The binder covered a mixed surface of loops, strands and short helices on a TF-B3 domain-containing protein from Liquidambar formosana. Much of that surface was small and polar, with a few basic side chains and a tryptophan among them. The binder was a minibinder of 64 residues with two helices. Every structure and outcome here was computed, and no affinity was measured.

Target sequence: MAAFDLNSYPWAIRKQLTASDVNGSSRLLLPTESVEDHVLTYFDQLRIAEIESKRGARVVVRDVDTNSEHHLTFKRWPSTNSYVLINNWKHDFVRRKNLRQGDEILLLWNRSESAFYFSALLHHAAAI

Starting binder: DEEEELKFLASYKKNLAKLKKKYASKGLSKKERQAVKKQILLTIKDIAASKESIKDIRERRREQ

Predicted starting complex, target first:
Amino acid sequence: MAAFDLNSYPWAIRKQLTASDVNGSSRLLLPTESVEDHVLTYFDQLRIAEIESKRGARVVVRDVDTNSEHHLTFKRWPSTNSYVLINNWKHDFVRRKNLRQGDEILLLWNRSESAFYFSALLHHAAAI
Amino acid sequence: DEEEELKFLASYKKNLAKLKKKYASKGLSKKERQAVKKQILLTIKDIAASKESIKDIRERRREQ
């Protein structure tokens, strides 16, 4: 039995997608303060070193809308002190879910599973 | 890919120039002017993020 209901997840990270999140390179730029407050507070020093490395840390991102798991890389860009999900973001989320600029997404770090949970609210195609 | 990112970076810069001209034009309502200002700010953020993405792509290429 799950520890909490998927429909009542305490979504801590919210972002409206910008043009660069859905175009060009395969990356999602995350709100820095939200990541620091709601994700990094659970990371040990080994994980912090991984996300600060040039390669970044491999993470699972679970799309709760489609009940699917995706493998991305979570990394810090030190020059701007920003955090990104890269590798497969465009293929596995933007193209697969037809995400567009202005769509709102939600993320949560699930500590027990060591994975991000993802949902897209009010994305453009949902007329029904 | 760096080439695709450079293409989009160029398009963001072109769009920024168009938005700045629109913002400076006369005849906009207060609501229209504020909406154009919001679009300008978002485009500036996209340019910055695109430049950082290019830097990251180049850095990772040097490691290979």
């Amino acid at each position: 039995m799950a520890a909490f209901d998927l429909n009542s997840y305490p979504w801590a990270i919210r972002k409206q997608l910008t043009a660069s999140d859905v175009n060009g390179s395969s990356r999602l730029l995350l709100p820095t303060e939200s990541v620091e407050d709601h994700v990094l507070t659970y990371f040990d020093q080994l994980r912090i070193a991984e996300i600060e490395s040039k390669r970044g840390a491999r993470v699972v991102v679970r799309d709760v809308d489609t009940n699917s798991e995706h493998h991305l890389t979570f990394k810090r860009w030190p020059s701007t002190n920003s955090y990104v999900l890269i590798n497969n973001w465009k293929h596995d989320f933007v193209r697969r879910k037809n995400l567009r600029q202005g769509d709102e997404i939600l993320l949560l770090w699930n500590r027990s599973e060591s994975a991000f949970y993802f949902s897209a609210l009010l994305h453009h195609a949902a007329a029904i | 890919d760096e080439e695709e990112e450079l293409k989009f970076l160029a398009s963001y810069k072109k769009n920024l120039a168009k938005l700045k001209k629109k913002y400076a034009s006369k005849g906009l309502s207060k609501k229209e002017r504020q909406a154009v200002k919001k679009q300008i700010l978002l485009t500036i953020k996209d340019i910055a993020a695109s430049k950082e993405s290019i830097k990251d792509i180049r850095e990772r290429r040097r490691e290979q």

In the starting model, binder helix 1 lay along the target loop from Asn23 to Ser25 and reached Ala19 and Ser20. Helix 2 ran from the target's Thr18 past Trp77 and Ser79 to Lys54. Each step made one or more swaps in the baseline, the best design up to that point, and was compared with it.

With F8N/R60A, the predicted affinity of the binder for the target fell steeply. The binder's Phe8 had rested against target Asn23 and Gly24, and its Arg60 had hydrogen-bonded to target Asn87. Both swaps shortened a contacting side chain, and the variant could not be placed reliably, so their effects could not be separated. The starting design remained the baseline.

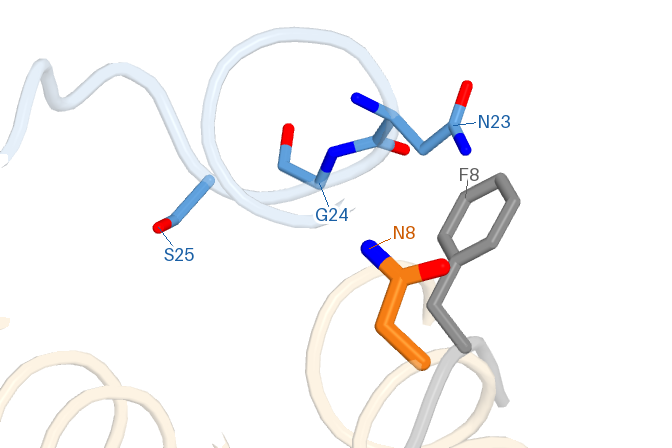
F8N beside target Asn23, Gly24 and Ser25, with the old side chain gray, the new one orange and target residues blue. Only one of the repeated predictions is pictured each time, with dashes for its possible hydrogen bonds; the text counts only contacts that most of the models share.

On the matter of L42T, predicted binding was essentially unaffected. Leu42, on binder helix 2, had made no consistent contact, whereas the smaller threonine leaned on target Thr18. The new contact brought no evident advantage, and the swap was not kept.

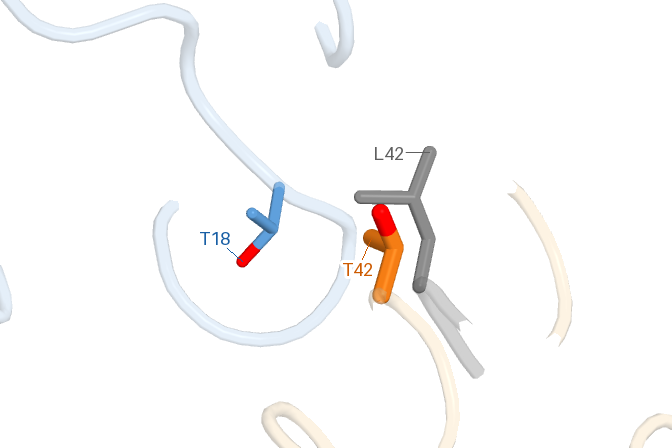
L42T beside target Thr18.

From what the model said, Y12L/R60D likely diminished binding. The binder's Tyr12 had covered target Ala19 and Ser20 and hydrogen-bonded to Asn23. Leucine lacked both the ring and the hydroxyl, while aspartate reversed the charge at binder position 60. No dependable pose emerged to show which mattered, and the baseline stood.

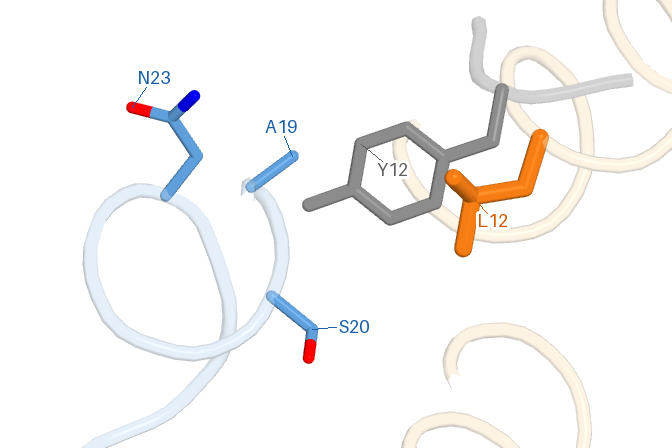
Y12L beside target Ala19, Ser20 and Asn23.

With K55N/R60W, predicted affinity dropped sharply. Both swaps replaced long, basic side chains on binder helix 2: Lys55 had hydrogen-bonded to target Ser79, and Arg60 to target Asn87. The variant's placement was too uncertain to blame either swap, and neither was retained.

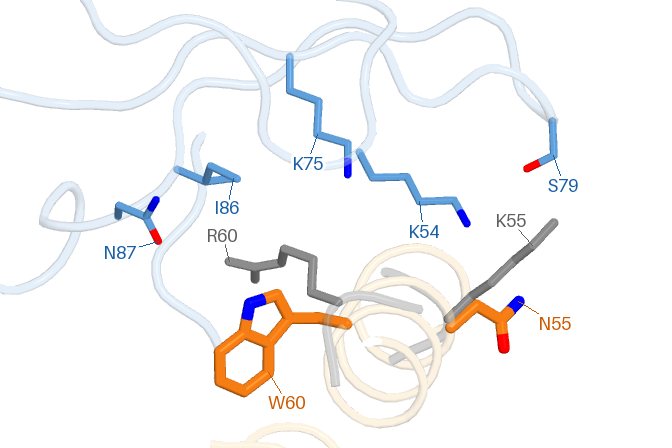
K55N/R60W laid onto the earlier design's pose, with target Lys54, Lys75, Ser79, Ile86 and Asn87.

For F8L alone, modelled binding suffered. Leucine still touched target Asn23 and Gly24, but the binder shifted. Its Glu5 lost a hydrogen bond to the backbone of target Ser25, and its Tyr12 came off Ala19 and Ser20. New contacts, from binder Ala49 to target Trp77 and binder Glu63 to target Arg55, did not compensate. A flat ring probably seated helix 1 against the glycine-containing loop better than a branched chain could, and Phe8 stayed.

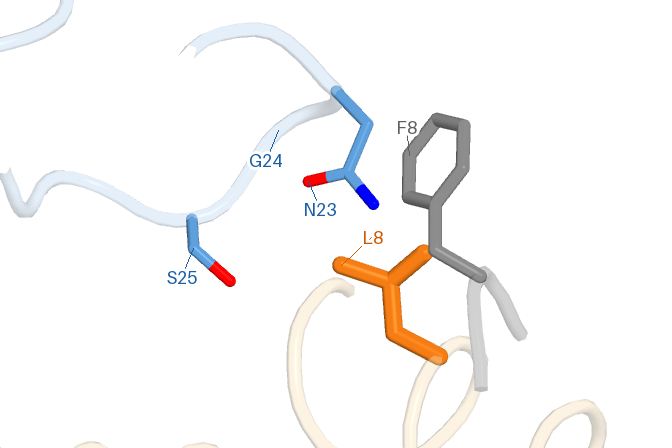
F8L beside target Asn23, Gly24 and Ser25.

According to the model, E5D/E63D likely enhanced binding. The binder's Asp5 kept the hydrogen bonds that glutamate had made to the side chain and backbone of target Ser25, and it also nestled against that residue. Binder Asp63 only grazed target Lys54, giving up a salt bridge, and binder Glu59 lost its contact with the same lysine. The closer fit at Ser25 was a plausible source of the gain, though neither swap was tried alone. The pair became the baseline.

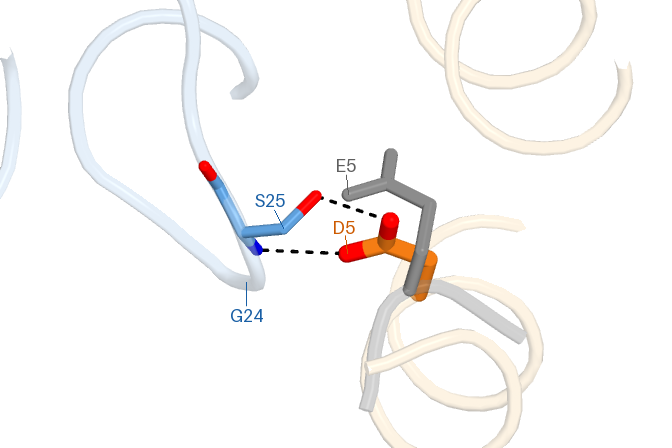
E5D beside target Gly24 and Ser25.

With F8L/I57M, computed affinity fell a long way. The binder again lost the ring that lay on target Asn23 and Gly24, while Ile57, on helix 2, had only brushed target Ser25. The model found no convincing arrangement. The result agreed with F8L alone, although methionine may have added to the loss, and both swaps were discarded.

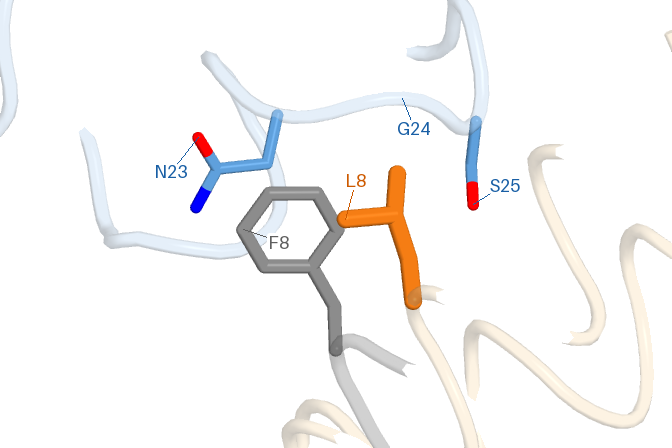
F8L with target Asn23, Gly24 and Ser25.

As for Y12D/K55Q, predicted binding suffered badly. In this baseline, the binder's Tyr12 lay over target Ala19 and Ser20 and hydrogen-bonded to the Ser20 backbone, whereas its Lys55 scarcely reached target Ser79. Trading the broad ring for a short acid seemed the likelier cause, but there was no reliable pose to check. The baseline was unchanged.

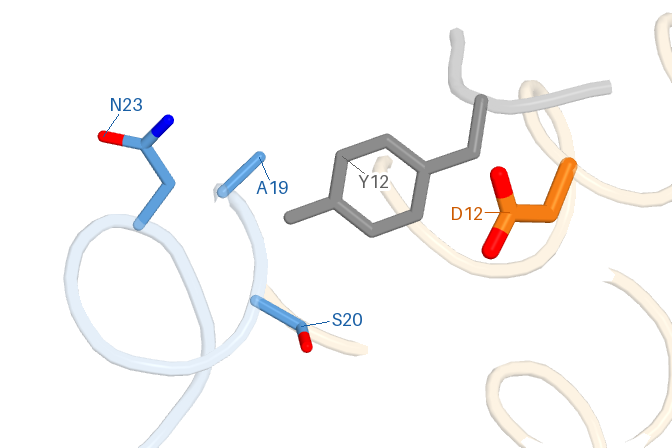
Y12D beside target Ala19, Ser20 and Asn23.

By the model's account, D56N/R60S likely weakened binding a great deal. The binder's Asp56 had formed a salt bridge with target Lys75, and the neutral asparagine merely rested on target Trp77. Binder position 60 had no lasting contact as either arginine or serine. That pointed to the lost charge pair, without isolating it, and the variant was set aside.

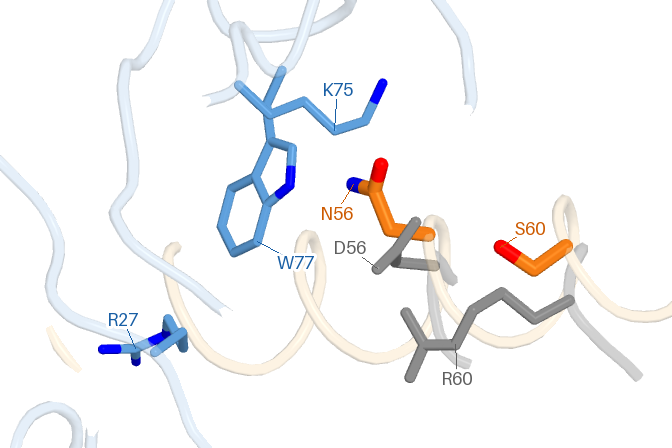
D56N/R60S with target Arg27, Lys75 and Trp77.

With D5N/F8L, predicted affinity declined steeply. These swaps altered neighbouring contacts on binder helix 1, the carboxylate at target Ser25 and the ring on Asn23 and Gly24. The model could not settle on a binding mode, perhaps because the hold on that loop was disturbed from both positions. Neither swap was carried forward.

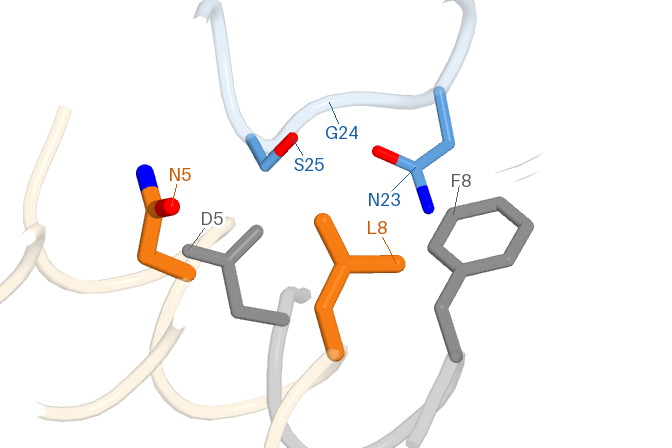
D5N/F8L beside target Asn23, Gly24 and Ser25.

In the case of F8H/D63Y, modelled binding was much poorer. Histidine offered a smaller, more polar ring than binder Phe8 to target Asn23 and Gly24, and tyrosine replaced an acid that had just reached target Lys54. With no trustworthy pose and both changes present, histidine could not be judged on its own. The baseline held.

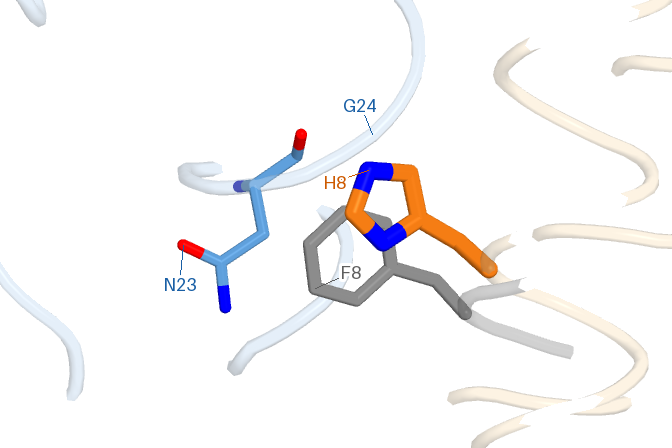
F8H beside target Asn23 and Gly24.

From the model's output, S50T/R60M likely strengthened binding. The binder's Met60 lay against target Lys54, where arginine had made no stable contact. A neutral, flexible chain may have suited the lysine's hydrocarbon stem better than another positive charge. Binder Thr50 skimmed target Ser20, as serine had, and now Arg27 too, while the backbone of binder Asp1 gained a hydrogen bond to target Ser25. The credit could not be divided, and both swaps entered the baseline.

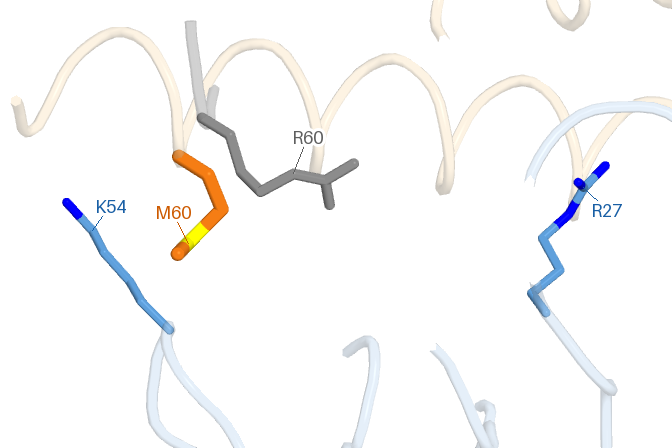
R60M with target Arg27 and Lys54.

With L42T, tried on this newer baseline, predicted affinity rose. The binder's Leu42 had been at the edge of contact with target Thr18, and threonine sat properly against it. The same contact had appeared when the swap made no difference in the starting design, so contacts alone did not explain why it helped here. Thr42 was kept.

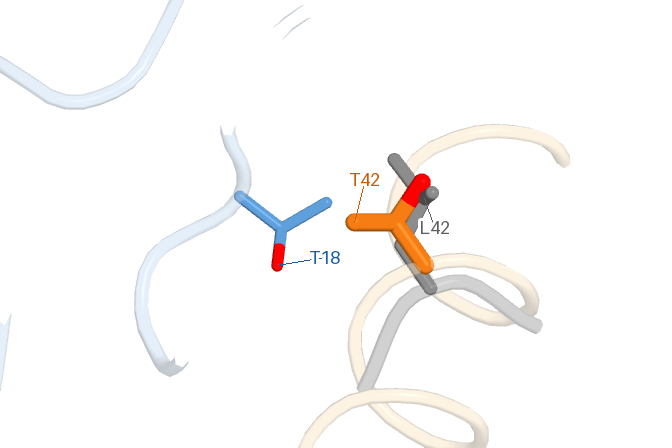
L42T with target Thr18.

On the matter of D1S/E2D, predicted binding improved. At the binder's N-terminus, Ser1 preserved the backbone hydrogen bond to target Ser25, an interaction that needs no particular side chain. Binder Asp2 came just within reach of Ser25, where glutamate had made no regular contact, and binder Asp46 stopped touching target Ala19. These small changes offered no clear reason for the gain. The pair joined the baseline.

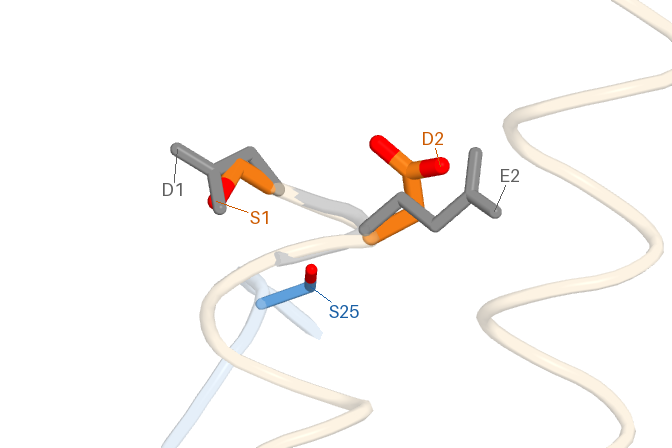
D1S/E2D beside target Ser25.

From what the model said, M60Q likely had little effect on binding. Methionine's contact with target Lys54 gave way to a hydrogen bond from glutamine to that residue's backbone. The two neutral side chains, similar in length, apparently served about equally well by different means. Met60 remained in the binder.

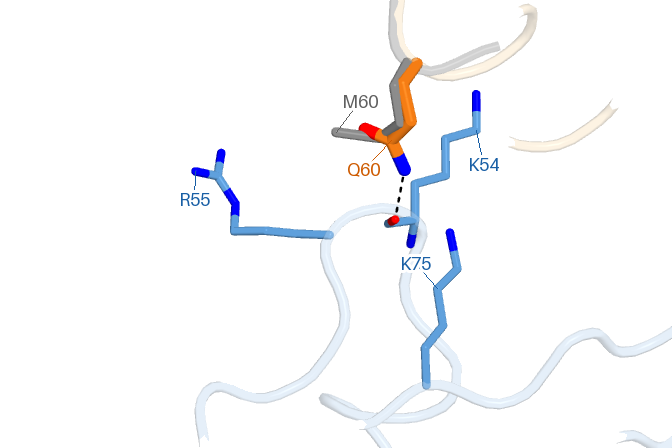
M60Q with target Lys54, Arg55 and Lys75.

With D5N alone, computed affinity fell sharply. Asparagine kept the hydrogen bond to the backbone of target Ser25 but lost the other bond to that serine and the close fit against it. Binder Ser1 also let go of Ser25, and a new bond to it from binder Ser53 did not make up the difference. Asparagine is nearly the same shape as aspartate, so the carboxylate, charged and able to accept hydrogen bonds at both oxygens, was probably what counted. Asp5 was retained.

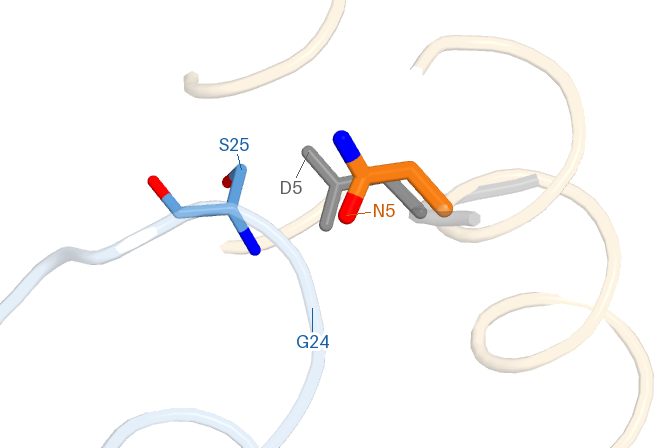
D5N beside target Gly24 and Ser25.

For Y12T/M60W, predicted binding suffered heavily. The binder's Trp60 spread across target Thr73, Lys75, Trp77, Ile86 and Asn87 and hydrogen-bonded to the backbone of Lys54 and Arg55. However, the binder moved, and its Thr12 had none of tyrosine's hold on target Ala19 and Ser20. Binder Ser1 and Asp5 lost contacts with target Ser25, despite gains elsewhere that included a salt bridge from binder Glu4 to target Arg95. Extensive new contact apparently could not offset the loosening of helix 1, and the variant was dropped.

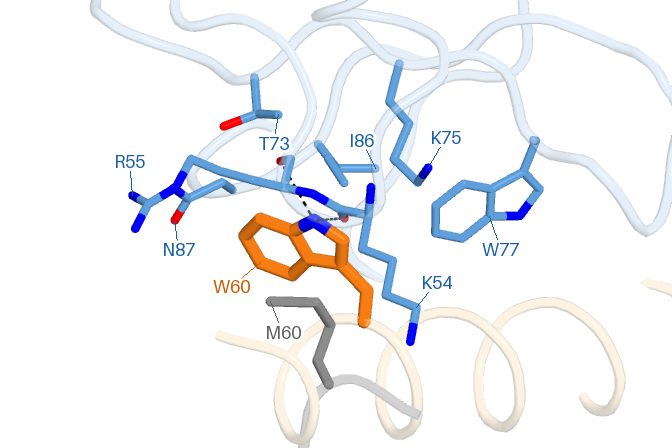
M60W with target Lys54, Arg55, Thr73, Lys75, Trp77, Ile86 and Asn87.

According to the model, Y12V/S53L likely diminished binding greatly. Valine removed the binder's ring and hydroxyl from target Ala19 and Ser20, while leucine added bulk where binder Ser53 had fitted against target Trp77. Lost coverage or crowding could each have been responsible, since the variant had no credible pose. The baseline stayed.

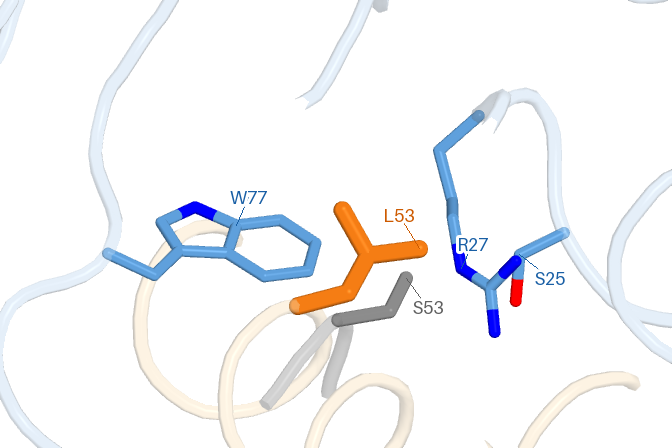
S53L with target Ser25, Arg27 and Trp77.

With D5Q/E52L, predicted affinity was far lower. The binder's Gln5 touched target Ser25 without hydrogen-bonding to it, and binder Ser1 lost its bond there too. Binder Leu52 lay on target Trp77 and Thr80 but could not reproduce glutamate's hydrogen bond to Ser79. Binder Asp46 gained a bond to the backbone of target Ala19. The loss at Ser25 echoed D5N, although either swap could have contributed, and neither was adopted.

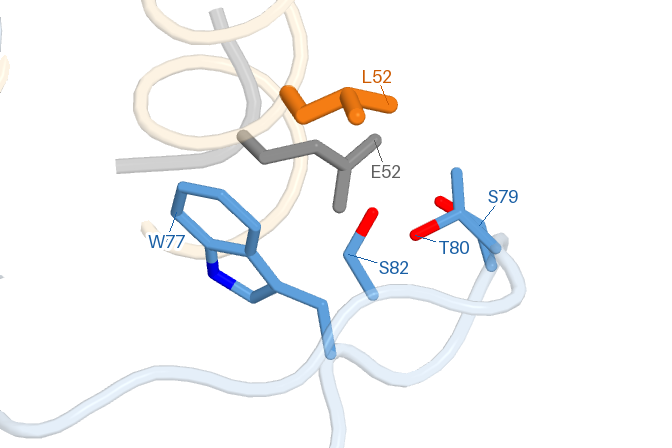
E52L with target Trp77, Ser79, Thr80 and Ser82.

The best design overall was the baseline reached with D1S/E2D, which carried D1S/E2D/E5D/L42T/S50T/R60M/E63D relative to the start. Its predicted binding was far better than that of the starting design, and its interface was modelled with confidence.

Final binder: SDEEDLKFLASYKKNLAKLKKKYASKGLSKKERQAVKKQILTTIKDIAATKESIKDIREMRRDQ

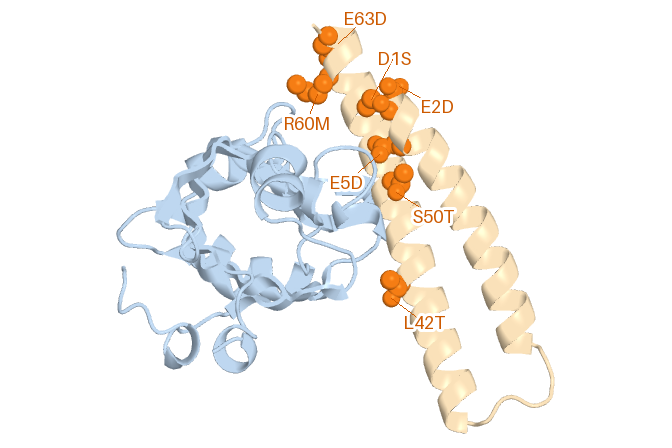
The final complex, with the target pale blue, the binder pale orange and side chains that differ from the start shown as orange spheres.

The predictions favored, most clearly, a close hold by binder helix 1 on the target's Asn23 to Ser25 loop. That meant an acid at binder position 5, with aspartate the preferred candidate, and phenylalanine at position 8 against Asn23 and Gly24. Tyrosine at position 12 over target Ala19 and Ser20 also appeared important, although it was never replaced alone. The binder's Ser1 backbone at target Ser25 and its Glu4 salt bridge to target Lys90 completed this end.

Along helix 2, the favored design placed binder Thr42 on target Thr18, with Asp46 hydrogen-bonded to Thr18 and Ser20. Binder Glu52, a small Ser53 and Asp56 surrounded target Trp77, with the acids also engaging Ser79 and Lys75, respectively. Target Lys54 was met by the backbone of binder Glu59, by Asp63, which formed a salt bridge in the final model, and by a neutral, flexible side chain at position 60, where methionine and glutamine did about equally well.

The predictions argued against an amide at binder position 5 and leucine at position 8. Less conclusively, since these swaps came in pairs, they also argued against other replacements for Phe8, shrinking Tyr12, neutralizing Asp56, and placing leucine at 52 or 53 or tryptophan at 60.